Student: How does an antibody grip a mostly helical site where glycines and alanines leave backbone exposed among aromatic and charged side chains?

The target is a bacterial monooxygenase: MTTVLLQIDFPSQGPWKEEMSQAYAGLARQIADEPGLLWKIWTEDEAQGIAGGVYLFTDRTHAQDYLTRHEARLAGFGVTDIRARILDVNFPLSAQTQAPVR

The starting Fv is: VH: EVQLVQSGAEVKKPGESLKISCKGSGYIFTVYLIGWVRQMPGKGLEWMGIIILYNGDTRYSPSFQGQVTISADKSITTAYLQWSSLKASDTAMYYCARIAYLDPEEFLHWGQGTLVTVSS VL: DIVMTQTPLSSPVTLGQPASISCRSSQSLNDKIIALLLYWLQQRPGQPPRLLIYELSNRASGVPDRFSGSGAGTDFTLKISRVEAEDVGVYYCMQLFNLRFTFGGGTKVEIK

Co-folded model of the target and the binder:
């Protein structure tokens, strides 16, 4: 089992903070049921206009399948500057720094 | 529940102006897009354009660029489609649609339609 | 803009028999991401449209499992495994890319 980390960032004009939490609650429930997802940290930076997330997946196939669908959704809405990376996790180092890699 | 309620049917003459409305309820209005769709009598669906509610930007289909104006008033959760000078060929059913990538299963919700009749 | 061409224009079908509706895009959708931006709508007589299939192959809420979507590249298909009386209406494919929406011309399904 080779858990992987998915990083996604993209330009966004909002919503932010509490409004983001309310607007995205439905999507968050769907993502919680995403095959192979262990967890997601939702990220935002209003000052720079960046939204995104960091995801831990059980394997690269699930991470890639999700990324493909999410990129399509974003492309439909005209987002063109998506940064996305699927990275291996260095478990020994991450464990030493108390990362929730499981 | 998500609802889009459109203004009532209109009977107009060529050259008159018209503004029809689409009022949304049951959701956070500003985090979605509203699109407008024309269906001429006996014909298919045509996208006219959209408004991105959270920043006010509009995108028009090339066939409709310069022919109509799409706008919104966030304070009353209402989107608008407006003509400055109607033509007989504007006779059609007009639908608004809410567009959401935030909930893919609920990607589109539709208003009931507004029939616009333009006759000499 | 992308042109979406639907065939057939009309599909008369005996109750309980299958129907198959094709949709073809004018631009290459070889990018796997772009192919996933394909949707199917149903418009029953006298009603507004409703979403049937989102993102190529997923049924929208409340859509019976007799409806299925598939496709790749420029060619997409909506199938109704067993047509029922309530399935009468016009079916549209729709594509979304870069805030550009386009409809196919529609396919009328009717009972013969």
């Amino acid at each position: 089992m080779t858990t992987v980390l998915l990083q996604i960032d993209f330009p966004s004009q909002g919503p932010w903070k509490e409004e983001m939490s309310q607007a995205y609650a439905g999507l968050a429930r769907q993502i919680a049921d995403e095959p192979g997802l262990l967890w997601k940290i939702w990220t935002e930076d209003e000052a720079q206009g960046i939204a995104g997330g960091v995801y831990l997946f059980t394997d690269r196939t699930h991470a890639q399948d999700y990324l493909t669908r999410h990129e399509a959704r974003l492309a439909g809405f005209g987002v063109t500057d998506i940064r996305a990376r699927i990275l291996d996790v260095n478990f020994p180092l991450s464990a030493q720094t108390q990362a929730p890699v499981r | 529940e998500v609802q889009l309620v459109q203004s009532g049917a209109e009977v107009k003459k060529p050259g008159e102006s018209l503004k029809i409305s689409c009022k949304g309820s049951g959701y956070i209005f500003t985090v979605y897009l509203i699109g407008w769709v024309r269906q001429m009598p006996g014909k298919g669906l045509e996208w006219m354009g959209i408004i991105i509610l959270y920043n006010g930007d509009t995108r028009y289909s090339p066939s409709f660029q310069g022919q109509v104006t799409i706008s919104a008033d966030k304070s009353i959760t209402t989107a608008y489609l407006q003509w400055s000078s109607l033509k007989a060929s504007d006779t059609a059913m007009y639908y608004c649609a809410r567009i959401a990538y935030l909930d893919p299963e609920e990607f589109l919700h539709w208003g009931q339609g507004t029939l616009v009749t333009v006759s000499s | 803009d992308i042109v979406m061409t639907q065939t057939p224009l009309s599909s008369p079908v005996t109750l309980g028999q299958p129907a198959s509706i094709s949709c073809r895009s004018s631009q290459s959708l070889n990018d796997k991401i772009i192919a996933l931006l394909l949707y199917w709508l149903q418009q029953r007589p006298g009603q507004p449209p409703r979403l049937l299939i989102y993102e190529l192959s997923n049924r929208a809420s409340g859509v019976p499992d007799r409806f299925s979507g598939s496709g790749a590249g420029t060619d997409f298909t909506l199938k109704i495994s067993r047509v029922e009386a309530e399935d009468v209406g016009v079916y549209y494919c729709m594509q979304l890319f870069n805030l550009r929406f386009t409809f196919g011309g529609g396919t009328k399904v009717e009972i013969k």

Tutor: It has to match both shape and polarity. Every structure and change in binding here is computed, not measured. H: and L: mark the antibody's heavy and light chains, each numbered sequentially; target residues have no prefix.

Student: What does H:L102G do?

Tutor: H:Leu102, in CDR-H3, rests against Tyr24. The replacement is predicted to be helpful, making this candidate the incumbent. Glycine forms backbone-to-backbone hydrogen bonds with Gly26 and Leu27, and H:Pro104 reaches Leu27. Losing the side chain probably lets the loop approach the helix.

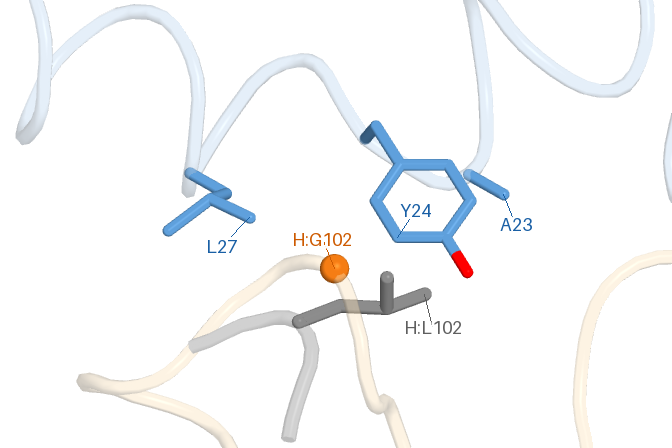
H:L102G, with the old side chain gray, the new residue orange, and target Ala23, Tyr24 and Leu27 blue. Each close-up shows one of several predicted models, with close polar atoms joined by dashes; the description keeps to bonds found in a majority of the models.

Student: And H:G102L + L:F97L?

Tutor: H:Gly102 holds those backbone bonds, while L:Phe97 in CDR-L3 touches Ala75. The pair scores below the incumbent. L:Leu97 keeps Ala75, but H:Leu102 trades the bonds for Tyr24, the likely cost.

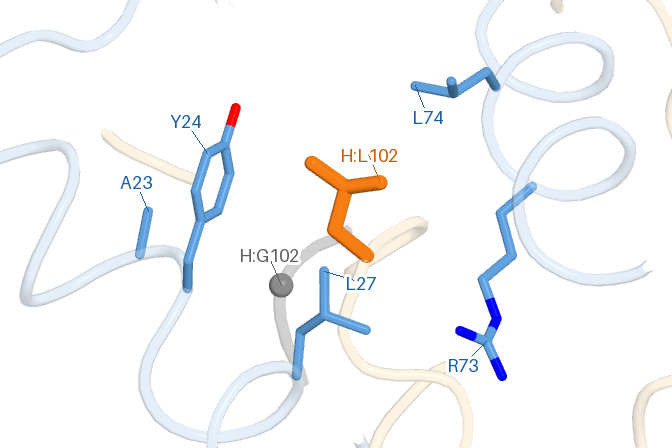
H:G102L beside Tyr24, Leu27 and Arg73.

Student: What about H:Y54F + H:G102L?

Tutor: H:Tyr54 in CDR-H2 lies against Gly14 and Pro15, and H:Gly102 bonds to the helix. This is a predicted loss. H:Phe54 keeps both contacts, and H:Leu102 reaches Tyr24, Arg73, Leu74 and Phe77, apparently without repaying the lost backbone bonds.

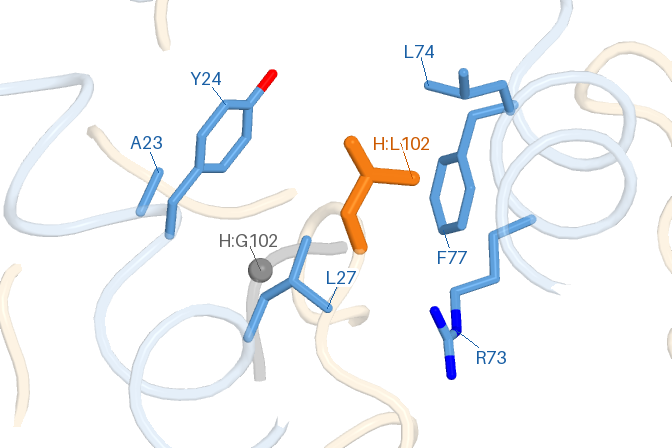
H:G102L among Tyr24, Arg73, Leu74 and Phe77.

Student: How does H:G102F + L:L96F fare?

Tutor: Besides the backbone-bonded glycine, this replaces L:Leu96, which meets Gly76 and Phe77 from CDR-L3. It is predicted to destabilize the complex. L:Phe96 retains both neighbours, while H:Phe102 contacts Tyr24, Leu27, Arg73, Leu74 and Phe77. Again, broad packing seems a poor substitute for backbone pairing.

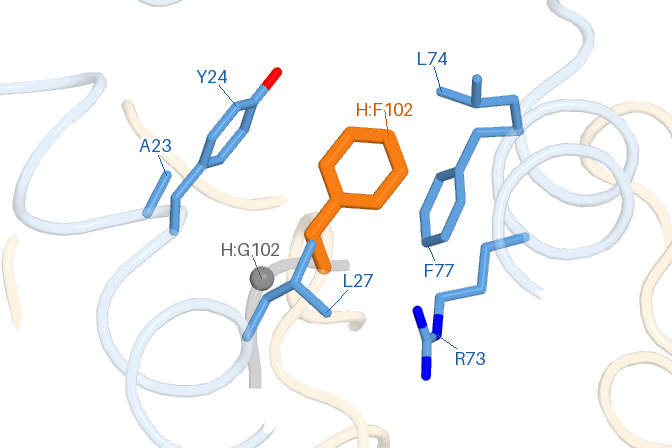
H:G102F with Tyr24, Leu27, Arg73 and Phe77.

Student: And H:G102F + L:F97W?

Tutor: The glycine bonds to Gly26 and Leu27, and L:Phe97 covers Ala75. The candidate scores below the incumbent. H:Phe102 again exchanges bonds for packing, and L:Trp97 only grazes Ala75 and Gly76. Either could contribute.

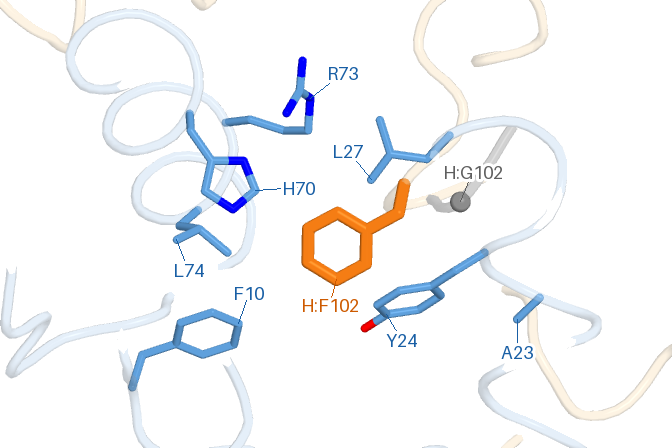
H:G102F near Tyr24, Leu27, Arg73 and Leu74.

Student: What happens with H:P104S + L:F97N?

Tutor: H:Pro104 sits against Leu27 and Gln30, and L:Phe97 against Ala75. The pair is predicted to be harmful. Serine hydrogen-bonds to Gln30, while asparagine merely brushes Ala75 and Gly76. Polar groups must shed water to bond, so they may not make up for lost nonpolar contact.

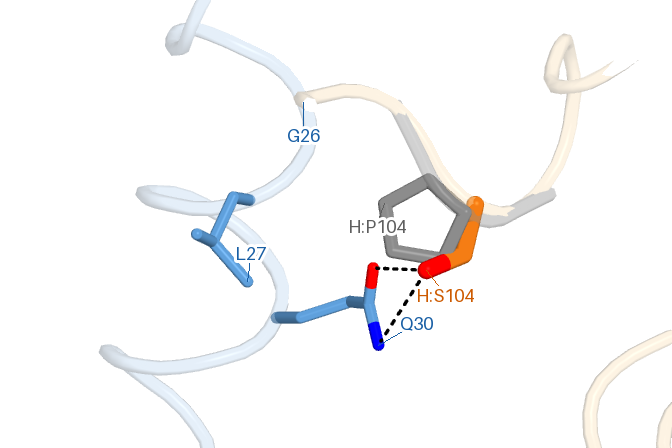
H:P104S beside Gly26, Leu27 and Gln30.

Student: What of H:D103L + L:L96Y?

Tutor: H:Asp103 touches Gly26; L:Leu96 touches Gly76 and Phe77. The result is a predicted loss. H:Leu103 hardly reaches Gly26, and L:Tyr96 bonds to the Gly76 backbone but leaves Phe77. Looser packing at either position could be responsible.

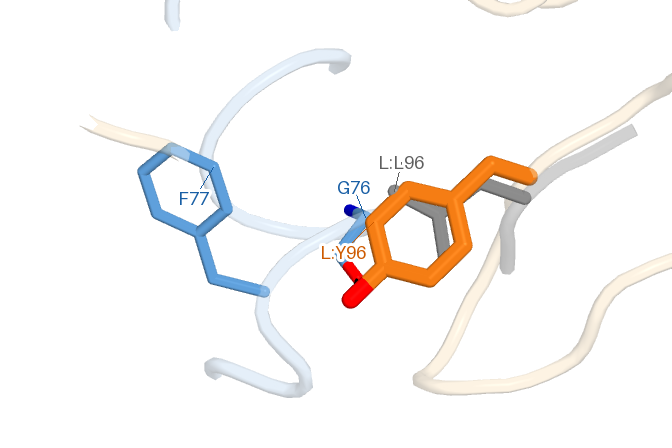
L:L96Y with Gly76 and Phe77.

Student: And L:L36Y + L:F97L?

Tutor: L:Leu36 in CDR-L1 contacts Arg69 and Ala72, and L:Phe97 contacts Ala75. The pair is predicted to be harmless but no real gain, so the incumbent stays. Tyrosine adds Thr68, while L:Leu97 only skims Ala75 and Gly76. The effects may cancel, or both be small.

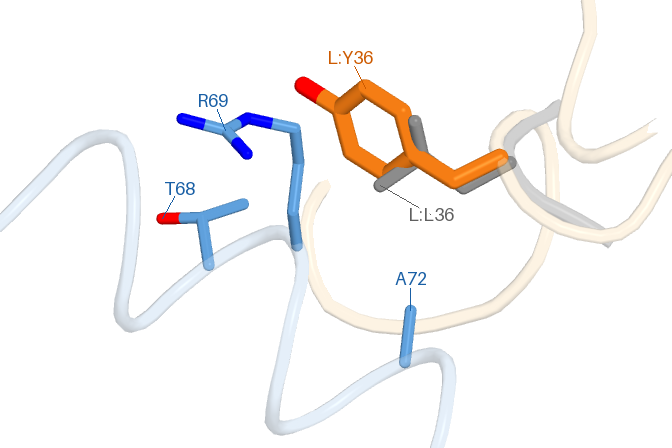
L:L36Y beside Thr68, Arg69 and Ala72.

Student: How about H:V31E + H:D103F?

Tutor: H:Val31 in CDR-H1 lies against Glu19 and Ala23, and H:Asp103 against Gly26. This scores below the incumbent. Both new side chains make only glancing contact, and H:Ile28 loses Gln22. Repulsion between H:Glu31 and Glu19 is plausible, though not isolated.

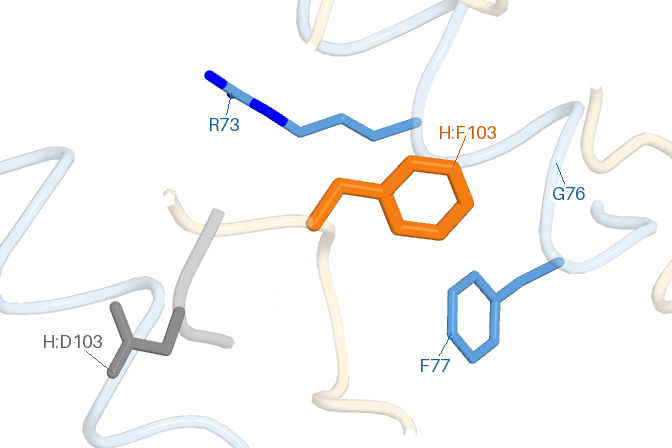
H:D103F, with the old binder overlaid on the new pose, and Arg73, Gly76 and Phe77 drawn.

Student: What does L:L36Y + L:L96F give?

Tutor: L:Leu36 meets Arg69 and Ala72; L:Leu96 meets Gly76 and Phe77. This is a large predicted gain and becomes the incumbent. The rings keep the same partners, while H:Leu33 regains Phe77 and H:Tyr54 hydrogen-bonds to Glu19. They may fill the interface better and settle the heavy chain. Each appears earlier in a pair without a gain, so neither earns sole credit.

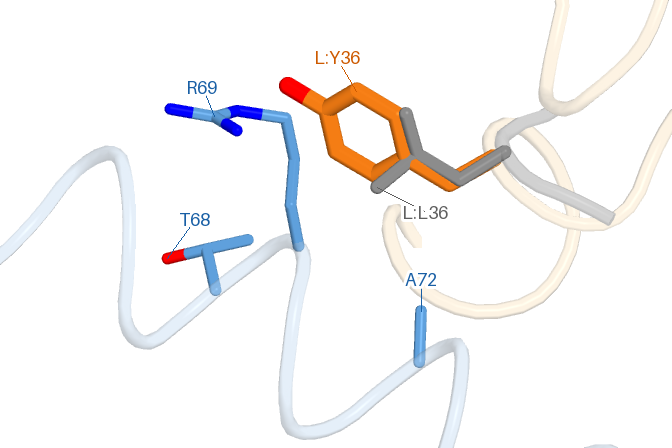
L:L36Y against Thr68, Arg69 and Ala72.

Student: And H:L33M + L:F96Y?

Tutor: Both old residues touch Phe77, and L:Phe96 also touches Gly76. The candidate scores far below the incumbent. Those contacts persist, but H:Ile99 leaves Phe77, and the hydrogen bonds from H:Tyr54 to Glu19 and L:Tyr54 to Gln30 disappear. The added hydroxyl or the flexible methionine may shift the wider fit.

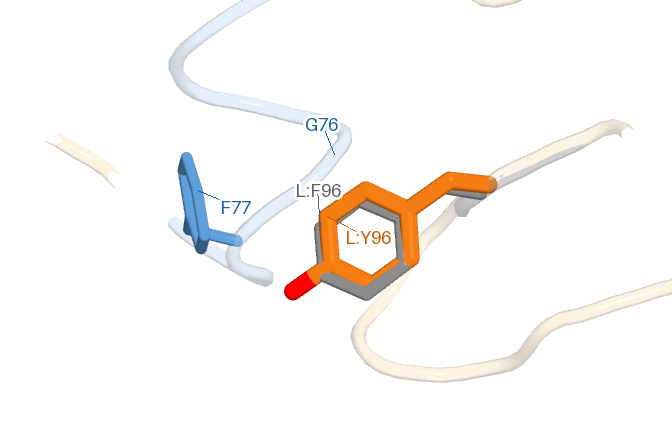
L:F96Y beside Gly76 and Phe77.

Student: What about H:V31I + L:F97L?

Tutor: H:Val31 now contacts Pro15, Glu19 and Ala23, and L:Phe97 still contacts Ala75. The pair is predicted to stabilize the complex and is carried forward. Isoleucine adds Gln22, leucine keeps Ala75, and L:Lys32 gains Thr68. Isoleucine's extra carbon may fill spare room, though the two effects cannot be separated.

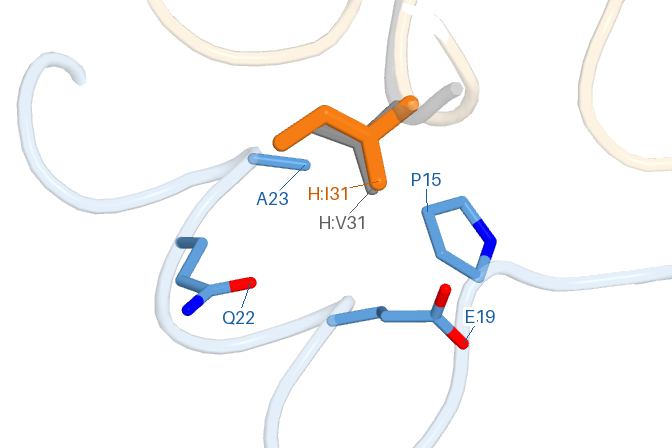
H:V31I among Pro15, Glu19, Gln22 and Ala23.

Student: How does H:Y101T + L:L37R do?

Tutor: H:Tyr101 spans Pro15, Tyr24 and Phe77, while L:Leu37 touches Ala72. The pair is predicted to be harmful. Arginine adds Arg73 and Gly76, but threonine keeps only Phe77, and H:Tyr54 loses its bonds to Trp16 and Glu19. The missing ring or the positive charge beside Arg73 could explain it.

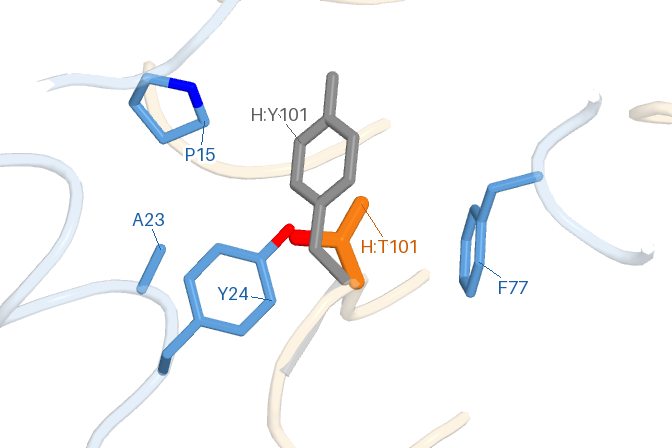
H:Y101T with Pro15, Tyr24 and Phe77.

Student: And H:G102L + L:L97F?

Tutor: H:Gly102 now bonds to the backbone of Ala23 and Leu27, and L:Leu97 touches Ala75. Restoring the starting residues brings a large predicted loss. L:Phe97 keeps Ala75, while H:Leu102 meets Arg73, Leu74 and Phe77 and forfeits the backbone bonds, probably the main penalty.

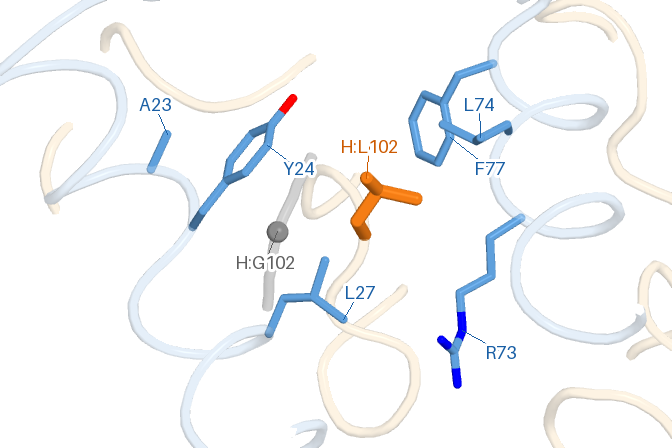
H:G102L near Ala23, Leu27, Arg73 and Phe77.

Student: What does L:E55R do?

Tutor: L:Glu55 in CDR-L2 forms a salt bridge with Arg73. Reversing its charge is predicted to destabilize the complex. Arginine hydrogen-bonds to Gln30 instead, which apparently cannot replace the attraction between opposite charges.

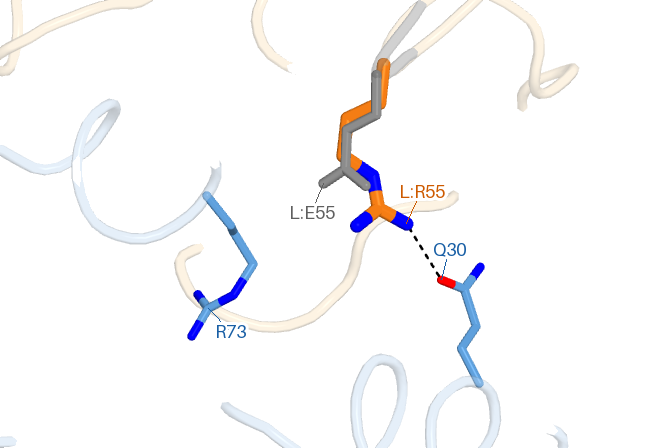
L:E55R with Gln30 and Arg73.

Student: Which design stands best overall?

Tutor: The one carrying H:V31I + H:L102G + L:L36Y + L:L96F + L:F97L, which scores far above the start and has a confidently predicted interface.

Its sequence is: VH: EVQLVQSGAEVKKPGESLKISCKGSGYIFTIYLIGWVRQMPGKGLEWMGIIILYNGDTRYSPSFQGQVTISADKSITTAYLQWSSLKASDTAMYYCARIAYGDPEEFLHWGQGTLVTVSS VL: DIVMTQTPLSSPVTLGQPASISCRSSQSLNDKIIAYLLYWLQQRPGQPPRLLIYELSNRASGVPDRFSGSGAGTDFTLKISRVEAEDVGVYYCMQFLNLRFTFGGGTKVEIK

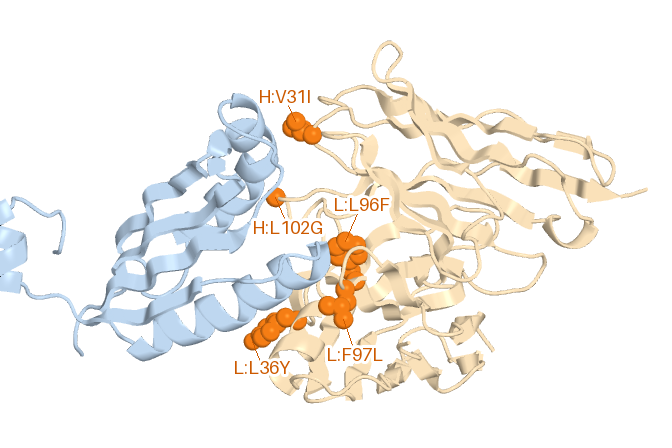
The whole final complex, target pale blue and binder pale orange, with side chains that differ from the start as orange spheres.

Student: So what does this target want from a binder?

Tutor: The predictions most clearly favor H:Gly102, for backbone bonding to the helix around Leu27, and acidic L:Glu55 opposite Arg73. Single replacements support both.

On the evidence of pairs, they favor aromatic L:Tyr36 by Thr68 and Arg69 together with L:Phe96 over Gly76 and Phe77, and aliphatic H:Ile31 by Gln22 and Ala23 together with L:Leu97 on Ala75. They also favor keeping H:Pro104 on Leu27, H:Tyr54 bonded to Trp16 and Glu19, and Phe77 surrounded by H:Leu33, H:Ile99 and H:Tyr101.

They disfavor bulk at H:102, even when it adds contacts, and positive charge at L:55. Less certainly, they disfavor a hydroxyl on the L:96 ring, an acid at H:31 and large hydrophobic side chains at H:103.